The binder covers a surface of the target, a GyrI-like domain-containing protein from Bacillota, made up of several β-strands, the loops beside them and one face of a helix. The binder is an 81-residue minibinder.

Target sequence: MYFETIPAENCVEILHIGAYDDEPISFQKMDLFAKETNVKRSKNYHREIYLNNENRVSKDKLKTILYYPIE

Starting binder sequence: MSLEKKDLLSISYGSEDYMIHVIFLEAVGNNVYVAVYIEYKDGSAPEFVELELKDIDYENMTFEEFHNLGVKEFKKYKAEQ

A model of the two together, with the target as the first chain:
């Protein structure tokens, strides 16, 4: 049995608008944001929340919350 | 290069019981649309609502101020249900 833990700590997050293949660009922005606000990423994993469905919207309209924990 | 508020970045806040995500969607005139997504650590179904916030000066808010506003408006919405 595998459990994913929702972090107790704060997270850096972004609303990614667009195709899933473009997520690396959003992670680069998250890392820059972490640096500019002087917060450190605490874990190597991230979580994704899919706010809409690719069966109902074009790829350029997909909305996904990406987040990772910070210290 | 600096980040802009339209890059849709923020800090989400977790506790022992839940994590709340307050996500700017768009500004139209003096109003702001926001998505509020709540994850529960006990495995309860997450909650999701989109709210229209009236007369919000988003451009002059910090990320933390906007997050706290979203949480406040979500709680008001829930109390009215």
């Amino acid at each position: 049995m595998y459990f994913e833990t929702i972090p107790a700590e704060n997270c850096v997050e972004i609303l990614h608008i667009g195709a899933y293949d473009d997520e690396p660009i959003s992670f680069q922005k998250m890392d820059l944001f972490a640096k500019e606000t002087n917060v450190k990423r605490s874990k190597n994993y991230h979580r994704e929340i899919y706010l809409n469905n690719e069966n109902r919207v074009s790829k350029d309209k997909l909305k996904t919350i990406l987040y990772y924990p910070i210290e | 290069m600096s980040l802009e508020k339209k890059d849709l970045l923020s800090i989400s806040y977790g506790s022992e019981d839940y994590m709340i995500h307050v996500i700017f969607l768009e500004a139209v005139g003096n109003n702001v649309y926001v998505a509020v997504y709540i994850e529960y650590k006990d495995g309860s179904a997450p909650e999701f609502v989109e709210l229209e916030l009236k007369d919000i000066d988003y451009e002059n808010m910090t990320f933390e101020e906007f997050h706290n506003l979203g949480v406040k408006e979500f709680k008001k919405y829930k109390a009215e249900q």

All structures and binding effects described here come from computation, and none has been measured in a laboratory. Each design makes one edit to the baseline, the best binder so far, which is initially the starting sequence.

Relative to the baseline, would S12N be expected to raise or lower binding to the target?

Prediction: Lower it, most likely. Binder S12, in the first strand, pairs its backbone with target C11 and lies against target E13. Asparagine keeps both contacts and adds a hydrogen bond to E13, while binder I23 loses touch with that glutamate. The contacts do not clearly explain the decline.

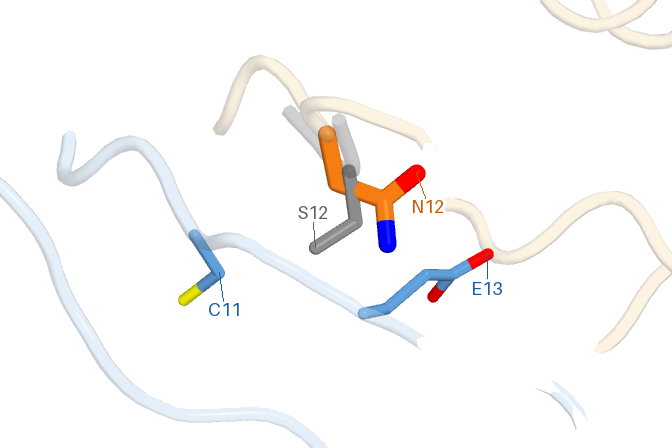
S12N is shown near target C11 and E13, with the old side chain gray, the new one orange and target residues blue. Here and below, any dashes link polar atoms that lie close in one sampled model; the text follows the consensus of the predictions, so the two can differ.

Is binding gained or reduced with S12H?

Prediction: Reduced. With histidine, the binder has no reliable modelled placement, so its contacts cannot be read. Together with the asparagine result, this suggests that the site beside target C11 and E13 suits a small side chain.

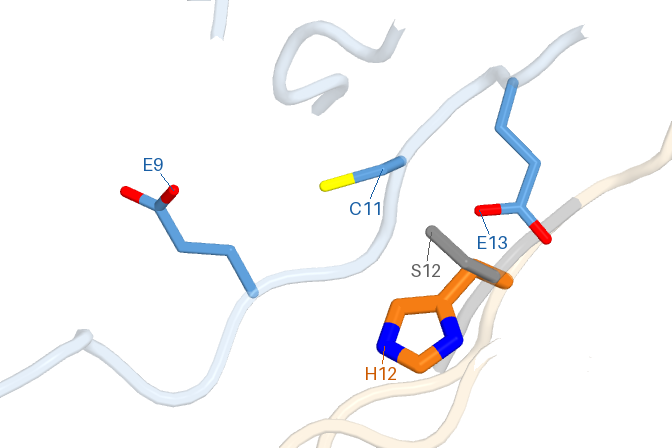
S12H is shown with target E9, C11 and E13.

Might the S15M variant be expected to bind the target more poorly?

Prediction: No; binding should be similar. Binder S15 sits in a loop and only grazes target P7 and A8. Methionine finds no lasting contact, so there seems to be little to win or lose here. The baseline keeps serine.

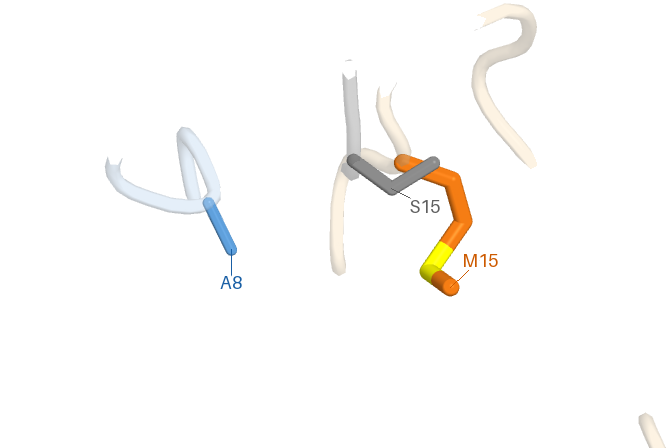
S15M is shown beside target A8.

Would I23R be expected to strengthen or weaken binding?

Prediction: Neither; it would likely leave binding unchanged. In the binder's second strand, I23 rests on target E13, L15 and I65. Arginine gives up L15 but forms a salt bridge with E13, and binder H21 picks up target I65. The new charge pairing may offset the lost hydrophobic contact. The edit is not kept.

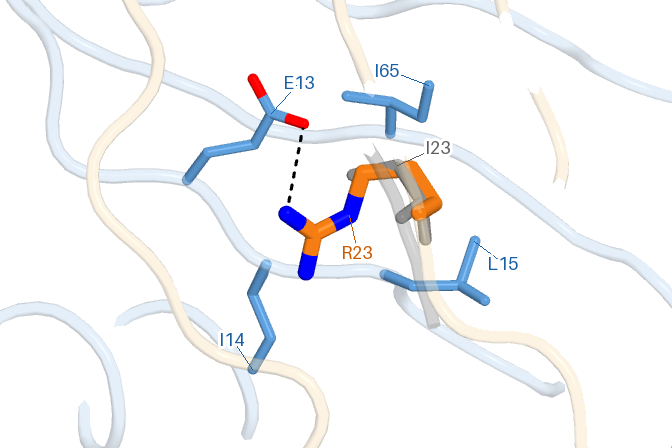
I23R is shown with target E13, I14, L15 and I65.

Does Y13D gain or reduce binding?

Prediction: It reduces it. Binder Y13, in the first strand, lies against target N10, which the shorter aspartate hardly reaches. The broad ring probably supplies packing that a small, charged group cannot replace.

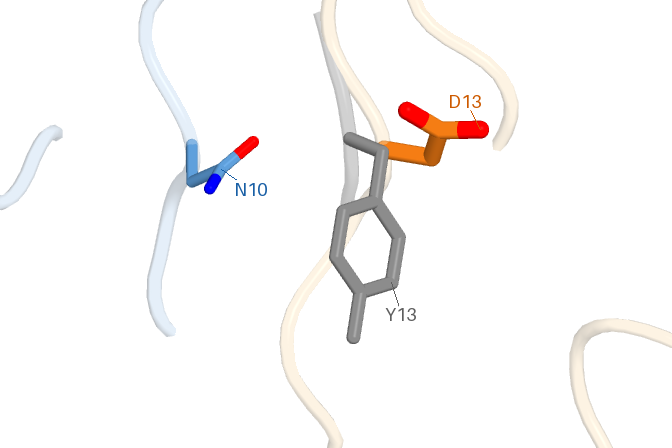
Y13D is shown beside target N10.

Might L9K be expected to weaken binding?

Prediction: No; binding should be similar. From the first strand, binder L9 nestles against target I14 and the helix residues K29, M30 and F33. Lysine retains I14 and F33, perhaps because its long hydrocarbon stem can stand in for leucine while its charge reaches toward water. Small contact shifts elsewhere bring no net advantage, and leucine stays.

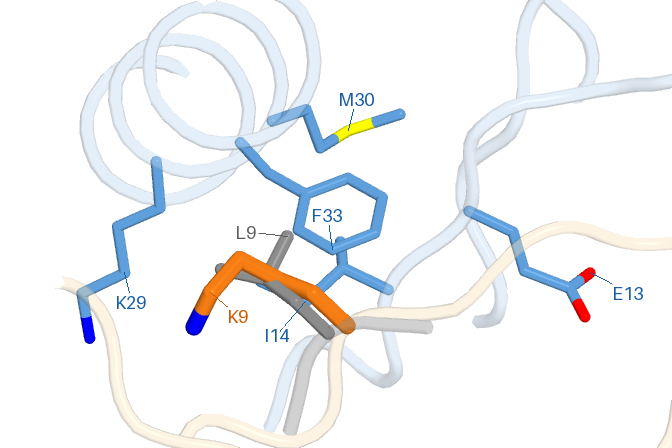
L9K is shown with target E13, I14, K29, M30 and F33.

Compared with the baseline, would M19I be expected to raise or lower binding?

Prediction: Neither; binding would likely stay about the same. Binder M19, in the second strand, contacts target C11 and Y67. The shorter, branched isoleucine only brushes Y67, though binder E39 now leans on that ring. Methionine's reach appears dispensable in this baseline, which remains as it is.

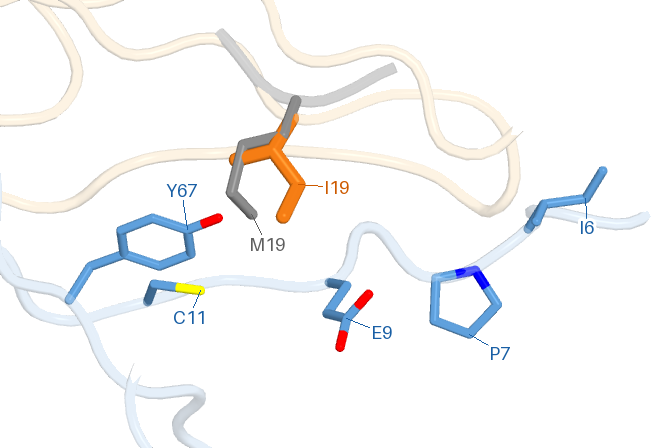
M19I is shown with target I6, P7, E9, C11 and Y67.

Is binding gained or reduced with L9D?

Prediction: Greatly reduced. Leucine's packing against target I14, K29, M30 and F33 gives way to a complex that cannot be modelled with confidence. Unlike lysine, aspartate carries its charge close to the backbone, and would probably have to bury it in this largely hydrophobic patch.

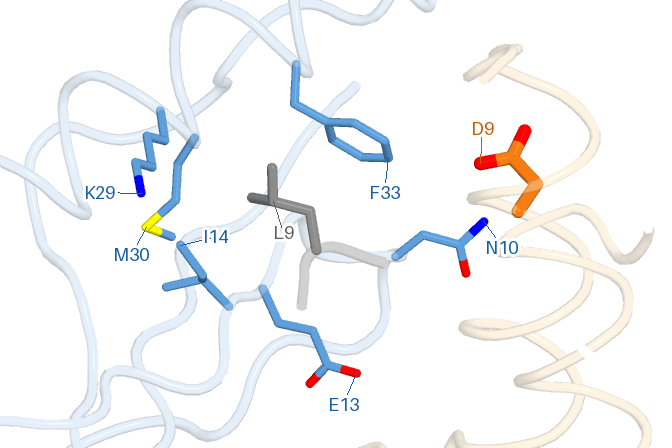
The L9D variant is laid onto the earlier design's pose, with target N10, E13, I14, K29, M30 and F33.

Might the S12P variant be expected to bind more poorly?

Prediction: Yes, poorer binding is expected. Proline still touches target C11, but serine's backbone hydrogen bond to it and its contact with target E13 are gone, and the binder sits differently. Proline lacks a backbone NH and bends strands, which plausibly disrupts the pairing. Serine has fared better than asparagine, histidine and proline alike.

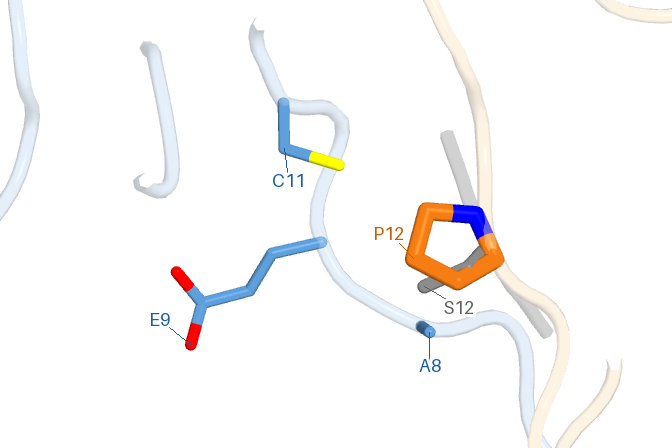
For S12P, the old binder is laid onto the new pose, with target A8, E9 and C11.

Relative to the baseline, would L8G be expected to raise or lower binding?

Prediction: Raise it, most likely, and by a large margin. Binder L8, in the loop before the first strand, makes a backbone hydrogen bond with target L15 and rests on target L15 and I17. Glycine keeps only the hydrogen bond, and binder D7 loses its salt bridge to target K29.

In exchange, the backbone of binder L3 bonds to target E36, binder M19 reaches target P7, and binder E39 settles against target Y67. Glycine's flexibility may let the whole binder seat better, although the contacts alone do not account for so large a gain. L8G is carried forward as the new baseline.

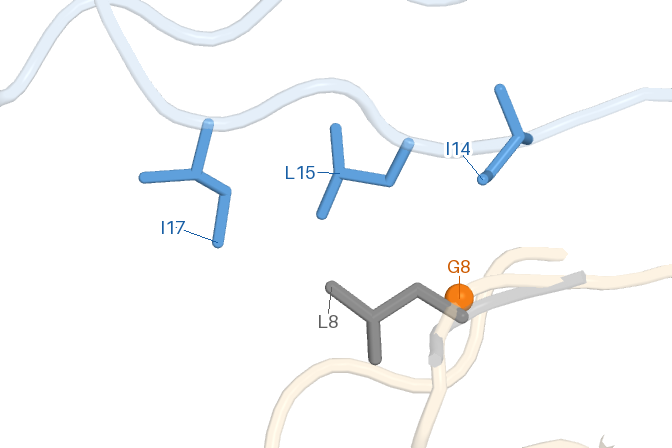
L8G is shown with target I14, L15 and I17.

Is binding gained or reduced with E39K?

Prediction: Reduced. Binder E39, in the third strand, forms a salt bridge with target R47, hydrogen-bonds to target Y67, and lies against target I6, I49 and Y67. Lysine holds none of these contacts steadily, and binder M19 slips off target P7. A positive charge is probably a poor neighbour for the arginine.

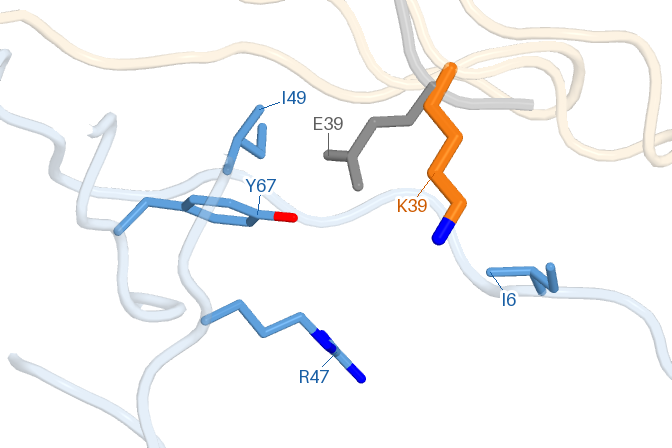
E39K is shown with target I6, R47, I49 and Y67.

Might E39M be expected to bind the target less well than the baseline?

Prediction: Yes, weaker binding is expected. Methionine preserves the packing on target I6 and I49 but loses R47 and Y67, and binder K41 no longer bonds to the backbone of target P7. Since a neutral side chain also falls short, the likely issue is the missing carboxylate, beyond any repulsion that lysine brings.

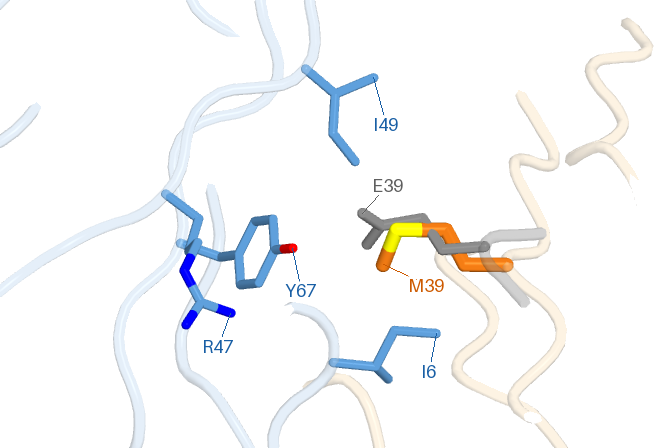
E39M is shown with target I6, R47, I49 and Y67.

Would L3I be expected to raise or lower binding?

Prediction: Neither; it would likely make little difference. Near the binder's N-terminus, L3 covers K29, L32 and F33 of the target helix, and its backbone bonds to target E36. Isoleucine loses that bond and packs against F33 and E36 instead. This spot seems to accept either hydrophobic shape, and the baseline retains leucine.

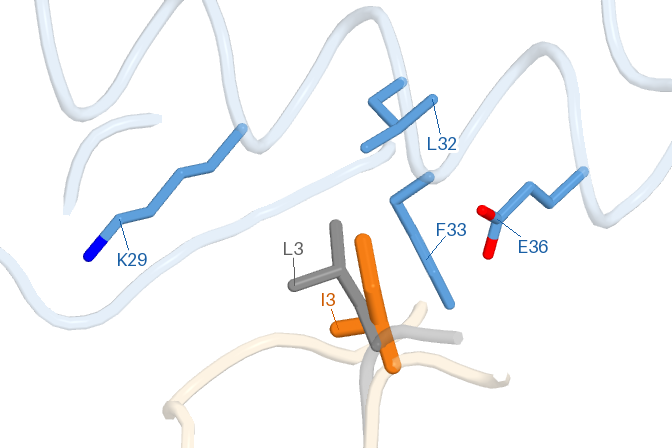
L3I is shown with target K29, L32, F33 and E36.

Does binding rise or fall with E39G?

Prediction: It falls. Glycine has no side chain to take over glutamate's contacts with target I6, R47, I49 and Y67. Nearby, binder M19 lets go of target P7, and binder K41 of target I6 and P7. As with lysine and methionine, losing the acid seems to loosen neighbouring contacts too.

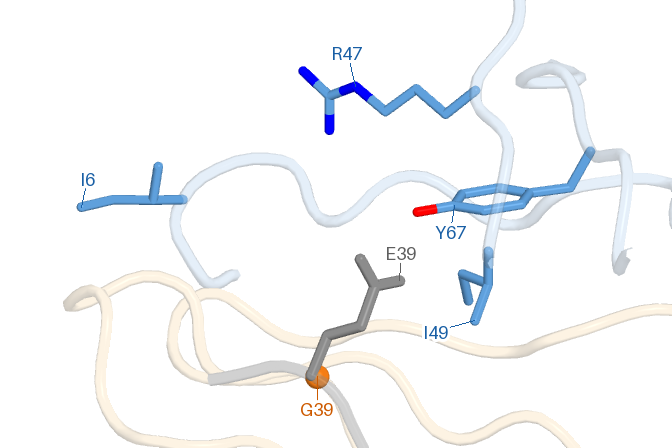
E39G is shown with target I6, R47, I49 and Y67.

Might the I23F variant be expected to bind more poorly?

Prediction: No; it should bind better. Phenylalanine keeps isoleucine's contacts with target E13, L15 and I65 and extends to target I14. Elsewhere, binder Y37 gains target I65, binder L9 contacts target K29, and binder E50 forms a salt bridge with target K63. Packing is lost between binder H21 and target I49, and between binder E39 and target Y67.

The flat ring probably covers this mostly hydrophobic surface more fully than isoleucine, or the arginine tried on the earlier baseline. I23F joins L8G in the baseline.

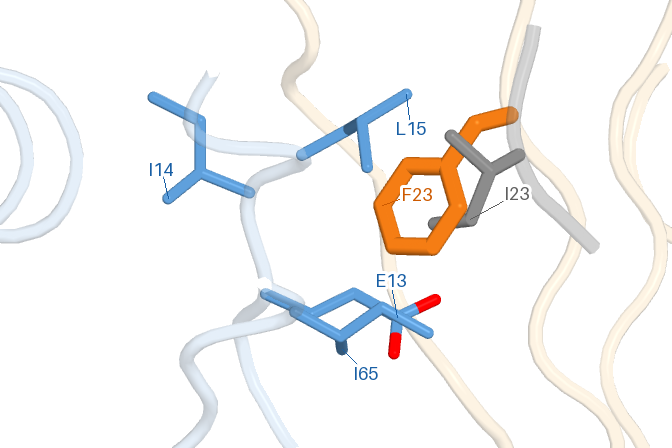
I23F is shown with target E13, I14, L15 and I65.

Relative to the baseline, would E50Q be expected to raise or lower binding?

Prediction: Neither; it would likely leave binding unchanged. In the binder's fourth strand, glutamine gives up E50's salt bridge to target K63 and makes no stable contact of its own. Binder L3 and H21 add packing on target E36 and I65, respectively. Either these compensate or the bridge contributes little. The edit is not adopted.

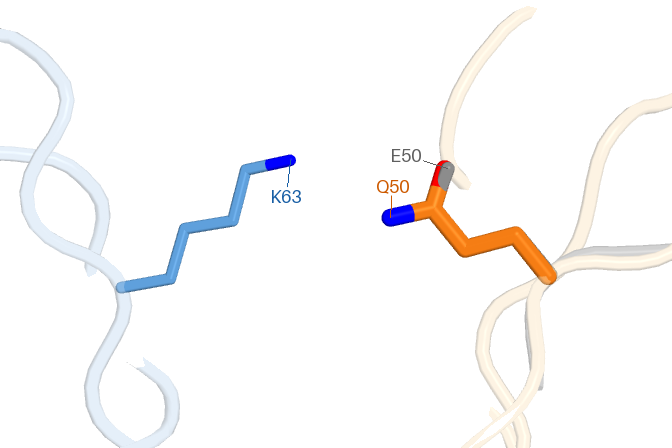
E50Q is shown beside target K63.

The best design overall is L8G+I23F, which is predicted to bind far better than the starting binder and has a confidently modelled interface.

Final binder sequence: MSLEKKDGLSISYGSEDYMIHVFFLEAVGNNVYVAVYIEYKDGSAPEFVELELKDIDYENMTFEEFHNLGVKEFKKYKAEQ

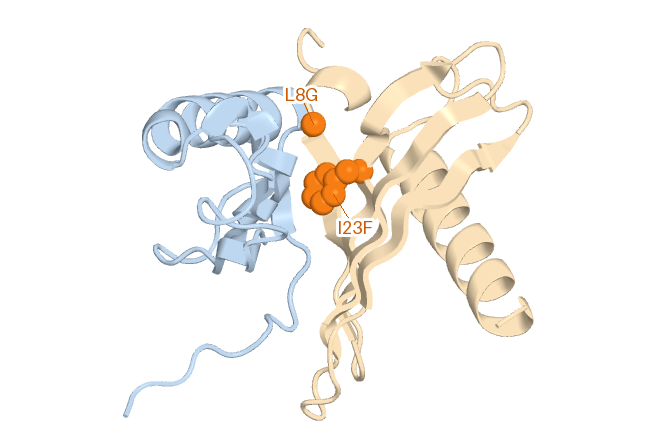
The whole final complex is shown with the target pale blue, the binder pale orange and the positions that differ from the start as orange spheres.

For this target, the predictions favor a binder that pairs its backbone along the target strand, with binder G8, S10 and S12 bonding to target L15, E13 and C11. They favor glycine over leucine at binder position 8, and serine at 12 over larger side chains or proline. Next door, tyrosine at 13 is preferred to aspartate against target N10.

Around that pairing, they favor hydrophobic cover: phenylalanine at binder position 23 over target I14, L15 and I65, and a side chain with a sizeable nonpolar portion at 9, between target I14 and F33. Aspartate at 9 is especially to be avoided. Binder L3, I11 and F63 also gather on target F33, while binder Y37 and F48 meet target L51, though of these only L3 was varied.

The charge pairing with the clearest predicted value joins binder E39 to target R47, supported by a hydrogen bond to target Y67; lysine, methionine and glycine are all disfavored at 39. Binder positions 3, 15, 19 and 50 tolerate the replacements tried, with little change in predicted binding.